Tuning a nanobody against a phage DUF3310 protein

The target is a DUF3310 domain-containing protein from unclassified Caudoviricetes: MNKDMVNHPSHYNKGKYEVIDVIEDWRLGFSLGNAIKYIARCEHKGNKKQDLEKAMFYVKRFYEKQIQEPLHEEGYNIKLENVLNDWGLSPMLTLSIYYIYRYALGLEHINIMIEVHRLLSIESEKEE

The starting nanobody, numbered sequentially along its chain: EVQLVESGGGLVQAGGSLRLSCVASGISLSNSVNAWYRQPPGNERDWVATIEGGDTFYADSVKGRFTVSRDNAKNTLYLQMNSLEPEDTATYYCWDEKKDIWGQGTLVTVSS

Computed backbone of the complex, before any changes:
Amino acid sequence: MNKDMVNHPSHYNKGKYEVIDVIEDWRLGFSLGNAIKYIARCEHKGNKKQDLEKAMFYVKRFYEKQIQEPLHEEGYNIKLENVLNDWGLSPMLTLSIYYIYRYALGLEHINIMIEVHRLLSIESEKEE
Amino acid sequence: EVQLVESGGGLVQAGGSLRLSCVASGISLSNSVNAWYRQPPGNERDWVATIEGGDTFYADSVKGRFTVSRDNAKNTLYLQMNSLEPEDTATYYCWDEKKDIWGQGTLVTVSS
Repeated sequence: MNKDMVNHPSHYNKGKYEVIDVIEDWRLGFSLGNAIKYIARCEHKGNKKQDLEKAMFYVKRFYEKQIQEPLHEEGYNIKLENVLNDWGLSPMLTLSIYYIYRYALGLEHINIMIEVHRLLSIESEKEE
Repeated sequence: EVQLVESGGGLVQAGGSLRLSCVASGISLSNSVNAWYRQPPGNERDWVATIEGGDTFYADSVKGRFTVSRDNAKNTLYLQMNSLEPEDTATYYCWDEKKDIWGQGTLVTVSS
């Protein structure tokens, strides 16, 4: 635990959560970490469908290869609510991140990634 | 026609309670994921609570004070809000995953 990260609560509440810091705090591996990265990026103009197709690739890779990651039994320093509100994503993308988060906590079976893939697919076909 | 209609908002004193309703028509809520969001004045929409089947999930800022529920017979989503604080002042929206639609919103104002 890093005291310096805890000692800036006012900036933390106003600041943006960097994708890499969230991935590392939530102890996500390569596939789910990349999925989160592309979900978080996708609402930048001109790249949404391509970014979501990349996120879908990593989610599909994760469940097709039956990748095992350590379950996170302790609390996280970066809270889900703060990330979701900071990133301001659509509710489909928010639900996708929520399911990945619950999986990383050991609260969902790996098959939840099929639902994540479905949500991302629906979002990727929406007009920009 | 598929729509969601929120109601139950209003002016309430801090410490008070309100129950919001979201009535769905043209779609059944029982096979969907539903959520409440809120938009404080001059701010973006924030996630509040989600219900999927029998499972409920809450933003930390409302956990213990708010309860989301669903009445399948009435095709209605509810948000019971207790111990209201001025920070809870916002327009509250319901959302349905199956059709990816929002209601029109209902304004909640909590005065100190």

All structures and outcomes here are model predictions, and none comes from an experiment.

What does E52N do? The nanobody's E52, in CDR2, rests against the target's Y99 and hydrogen-bonds to it. Result: computed binding goes down, and the variant has no reliable pose. Asparagine is shorter and neutral, so lost reach or lost charge could be responsible.

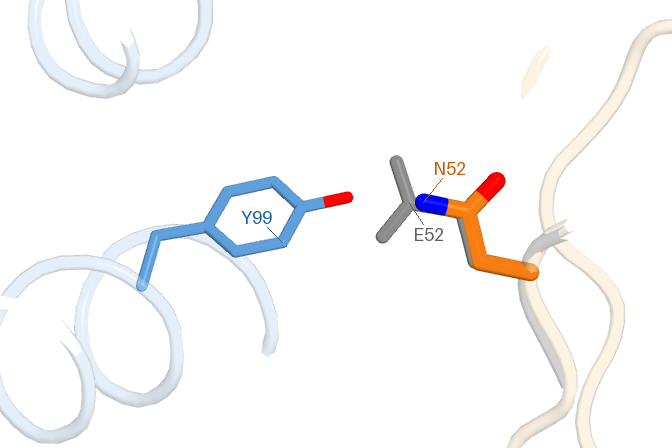
E52N overlaid on the earlier pose near Y99, with the old side chain gray, the new one orange and target residues blue. Here and below, any dashes link polar atoms that lie close in one sampled model; a bond that most other predictions lack is treated as absent in the text.

How does F57L fare? F57, also in CDR2, lies against the target's Y98 and R102. Result: the mutation is predicted to boost binding, making this the best design so far. The nanobody shifts, and L57 meets L80, E81 and Y98. Its D55 and K63 gain salt bridges to R102 and E81, while contacts with N85 lapse. The smaller side chain may allow this rearrangement.

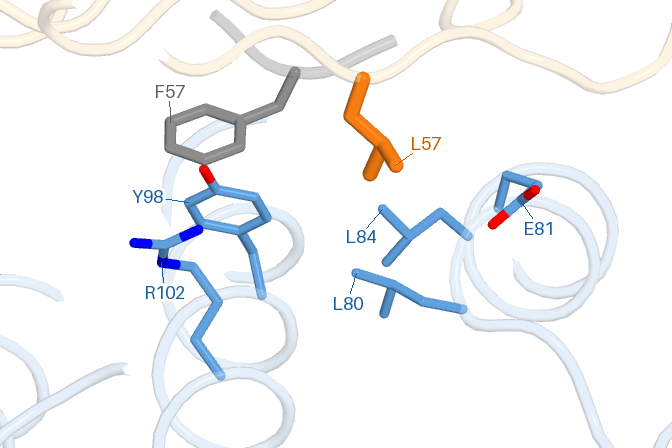
F57L with the target's L80, E81, Y98 and R102.

What about G54S? This CDR2 glycine has no lasting contact with the target. Result: computed binding goes up, and the mutation is kept. Serine makes no lasting contact either, so the interface offers no explanation, though it might stiffen the loop.

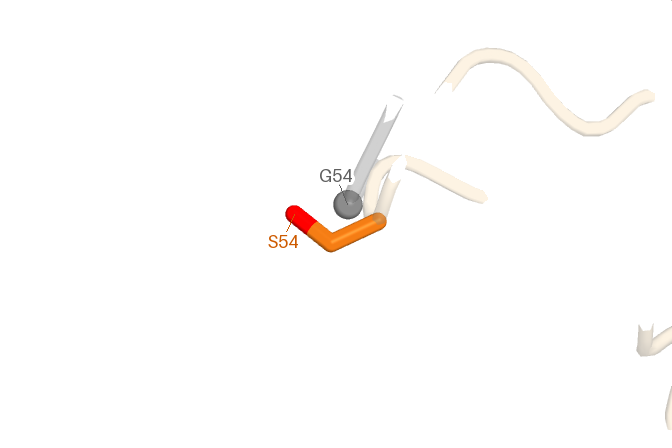
G54S, with no target residue near enough to draw.

What happens with E97L in CDR3? E97 touches the target's M92, L95 and L119 and forms a salt bridge with R118, although it lies near the like-charged E115. Result: predicted binding drops sharply, with no dependable pose. Leucine cannot pair with R118, and its branched, oily side chain may fit poorly beside these charges.

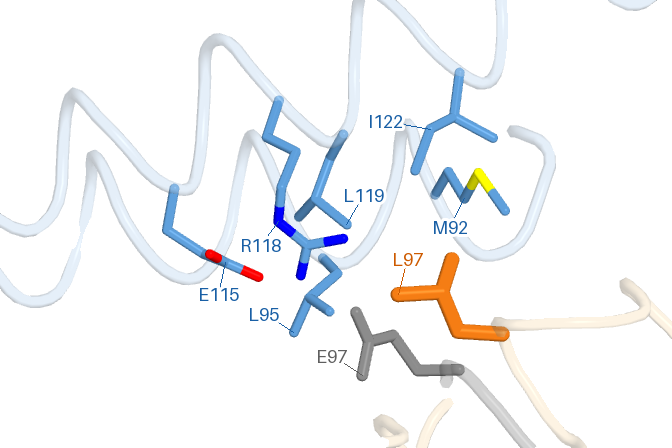
E97L with the target's M92, L95, E115, R118 and L119.

What does D100E change? D100, in CDR3, sits against the target's M92 and forms a salt bridge with K126. Result: the mutation is predicted to diminish binding greatly, leaving the pose uncertain. The charge is the same, which points to the extra length as the problem.

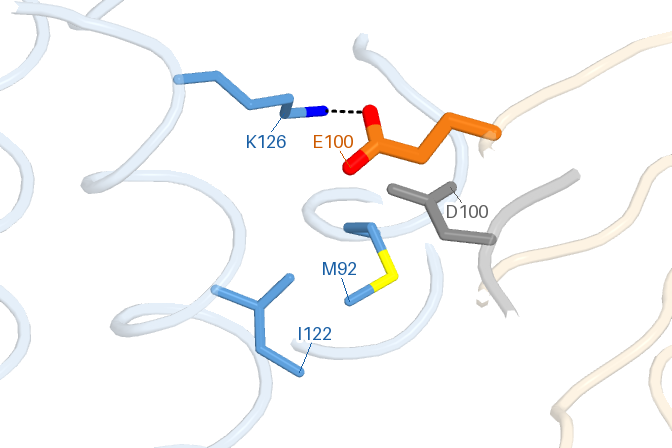
D100E with the target's M92, I122 and K126.

And Y58H? In CDR2, Y58 only grazes the target's E81. Result: computed binding is essentially unchanged, and tyrosine stays. Histidine grazes E81 too, suggesting that this position contributes little.

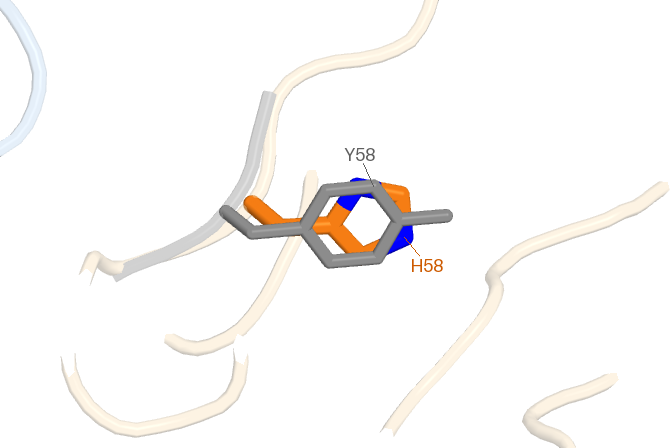
Y58H, with no target residue close enough to show.

How does L57N compare? In the best design so far, L57 touches the target's L80 and Y98. Result: computed binding rises, and asparagine is carried forward. N57 keeps only the Y98 contact, and the pose moves again. The framework's D46 and W47 regain N85, and W47 reaches Y98, while K63 loses its bridge to E81. The framework contacts may outweigh those losses.

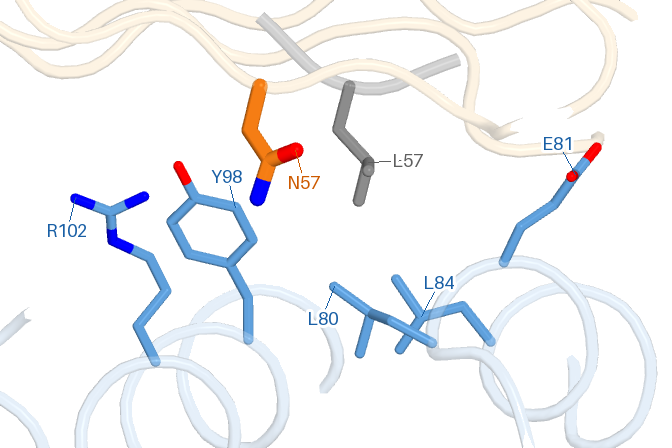
L57N with the target's L80, E81, Y98 and R102.

What is the effect of W95L? This CDR3 tryptophan lies across the target's P91, M92 and L95. Result: predicted binding falls steeply, and no convincing pose emerges. Leucine is hydrophobic too, but probably too small to cover this patch.

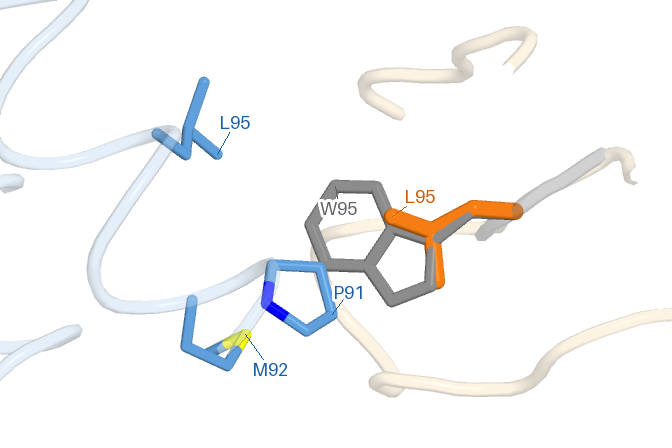
W95L overlaid on the earlier pose, beside P91, M92 and L95.

Where does D55S lead? In the current pose, CDR2's D55 has no stable target contact. Result: computed binding holds about level, so aspartate remains. S55 forms a hydrogen bond to the target's R102, but an exposed bond like this may gain little over bonding to water.

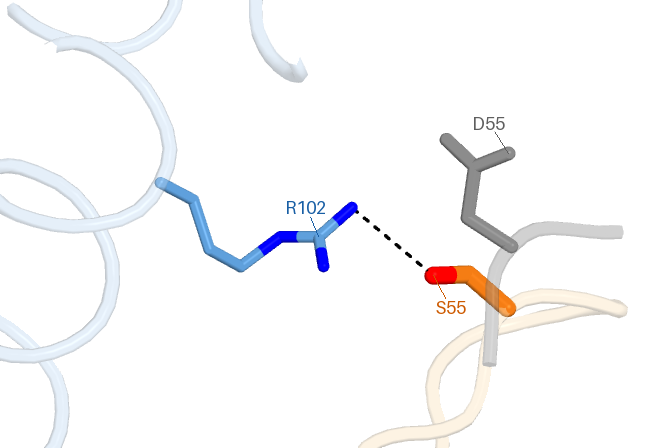
D55S with the target's R102.

What about W95Q? Glutamine replaces the ring that covers the target's P91, M92 and L95. Result: the mutation is predicted to diminish binding severely, with no reliable pose. A smaller, polar side chain seems a poor match for three nonpolar neighbors.

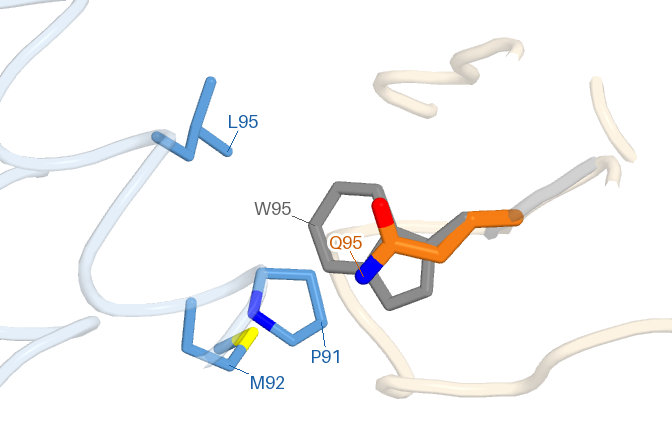
W95Q overlaid on the earlier pose, beside P91, M92 and L95.

How does D100E fare now that position 57 is asparagine? D100 still touches the target's M92 and pairs with K126, with the acidic E123 nearby. Result: computed binding again goes far down. E100 keeps those contacts, but the nanobody's W95 loses L95 and its E97 loses L119. The longer side chain may nudge CDR3 off the surface.

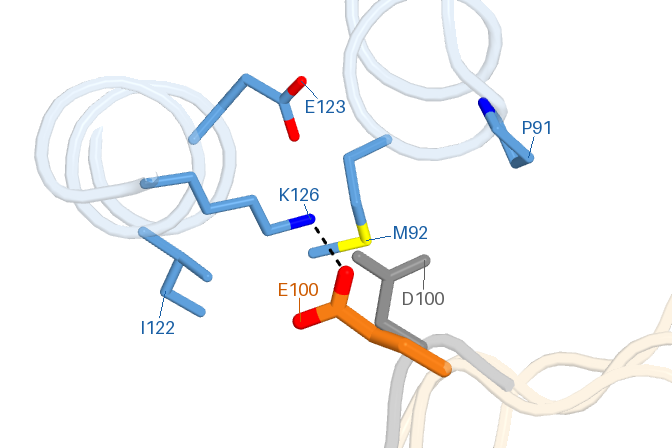
D100E with the target's M92, E123 and K126.

What does W95F do? This puts a single aromatic ring where tryptophan meets the target's P91, M92 and L95. Result: predicted binding is much weaker, and the pose is unresolved. Together with leucine and glutamine, this suggests that the site needs tryptophan's broad double ring.

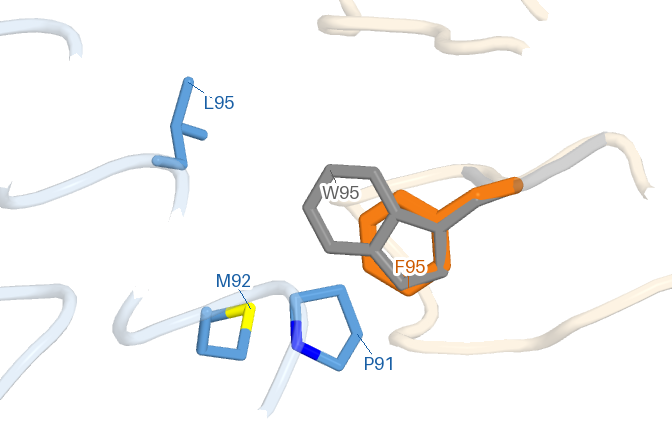
W95F overlaid on the earlier pose, beside P91, M92 and L95.

How does D55S/N57Y/A59D/W95Q perform? D55 has no stable contact, N57 touches the target's Y98, A59 touches E81, and W95 covers P91, M92 and L95. Result: computed binding plunges, without a trustworthy pose. W95Q did as much alone, so the other mutations cannot be judged, although D59 would put an acid beside E81.

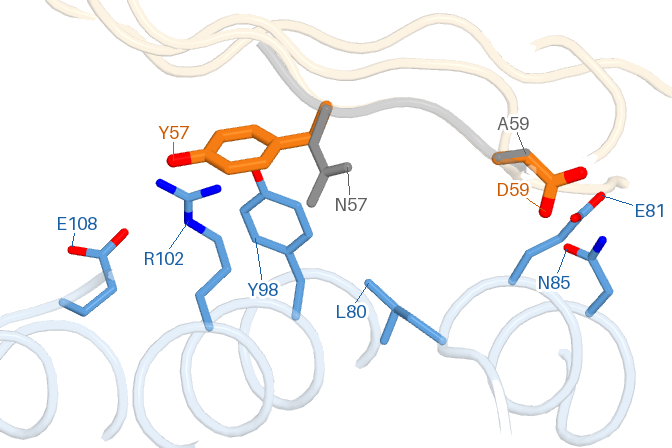
N57Y/A59D overlaid on the earlier pose, near L80, E81, Y98 and R102.

What happens with N57R? The CDR2 asparagine rests on the target's Y98. Result: the mutation is predicted to diminish binding sharply, and no pose is dependable. Arginine may be too long for a spot that accommodates leucine and asparagine, and the target's R102 could repel it.

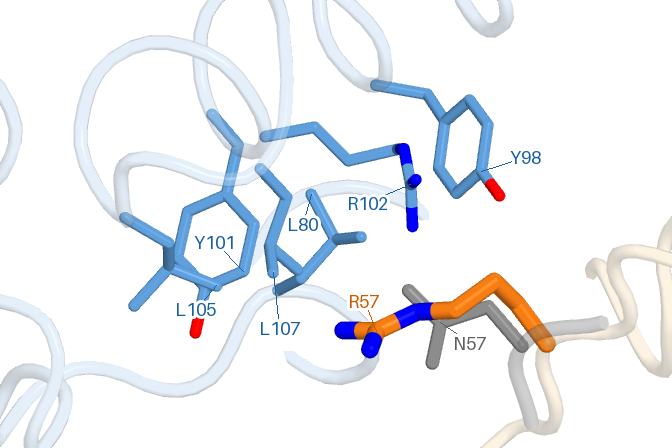
N57R with the target's L80, Y98 and R102.

What comes of N34L/E52D/N57L/E97S? N34, in CDR1, has no lasting contact, E52 hydrogen-bonds to the target's Y99, and N57 touches Y98. E97 lies against L95 and L119 and pairs with R118. Result: computed binding goes up, and all four mutations are kept.

In the shifted pose, D52 rests on Y98, hydrogen-bonds to it and forms a salt bridge with R102, despite the nearby E108. L57 meets L80 and E81, S97 only brushes M92, L95 and R118, and L34 has no stable contact. K63 recovers its bridge to E81, while the framework loses N85 and Y98. The new charge pairs may help, but no single mutation can take the credit.

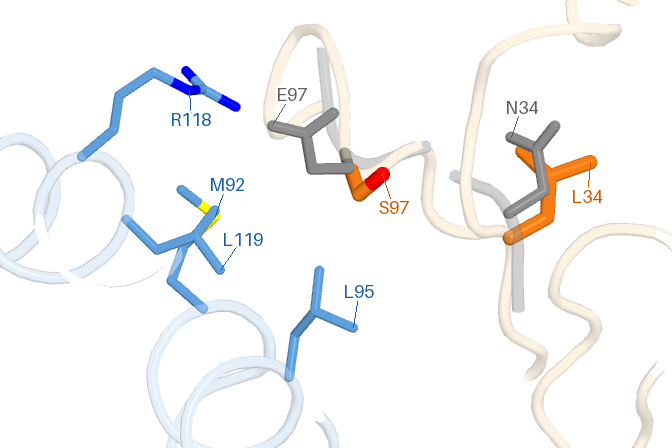
E97S/N34L with the target's M92, L95, R118 and L119.

How does D55G/W95F/S97N/D100R fare? D55 now pairs with the target's R102, W95 covers P91, M92 and L95, S97 makes only glancing contacts, and D100 touches M92 and pairs with K126. Result: predicted binding drops steeply, with no reliable pose. W95F alone had a similar effect earlier. Removing the R102 bridge and placing arginine beside K126 could add to the damage.

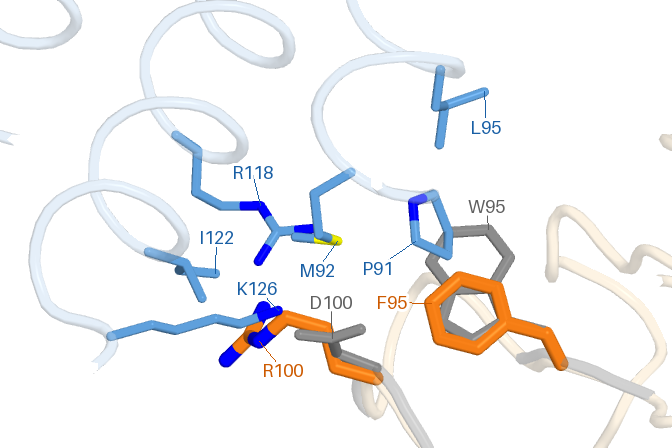
D100R/W95F overlaid on the earlier pose, near P91, M92, L95 and K126.

The best design overall carries N34L/E52D/G54S/F57L/E97S. It has a confidently modelled interface and is predicted to bind far better than the starting nanobody: EVQLVESGGGLVQAGGSLRLSCVASGISLSNSVLAWYRQPPGNERDWVATIDGSDTLYADSVKGRFTVSRDNAKNTLYLQMNSLEPEDTATYYCWDSKKDIWGQGTLVTVSS

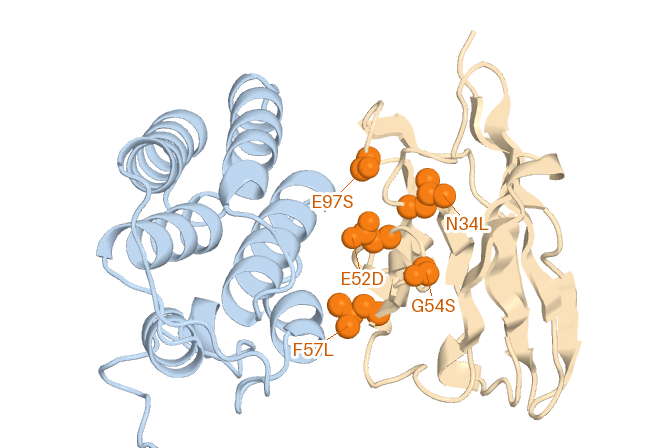
The final complex, with the target pale blue, the nanobody pale orange and the mutated side chains as orange spheres.

For this target, the predictions favor tryptophan at nanobody position 95, covering the target's P91, M92 and L95, with V33, Y37 and W102 touching the same patch. They also favor aspartate at 100, opposite K126. In CDR2 they favor serine at 54 and a compact leucine or asparagine at 57, depending on the surrounding sequence. In the best design, aspartates at 52 and 55 pair with the target's R102, while the framework's W47 meets E81 and L84 and K63 pairs with E81.

The predictions argue against shrinking W95, lengthening D100, or placing arginine at 57, asparagine at 52 or leucine at 97. Position 97 can do without its salt bridge, at least as serine alongside the other final mutations. Keeping a charge or adding a hydrogen bond is no guarantee of better computed binding here, where side-chain size appears to matter as much as chemistry.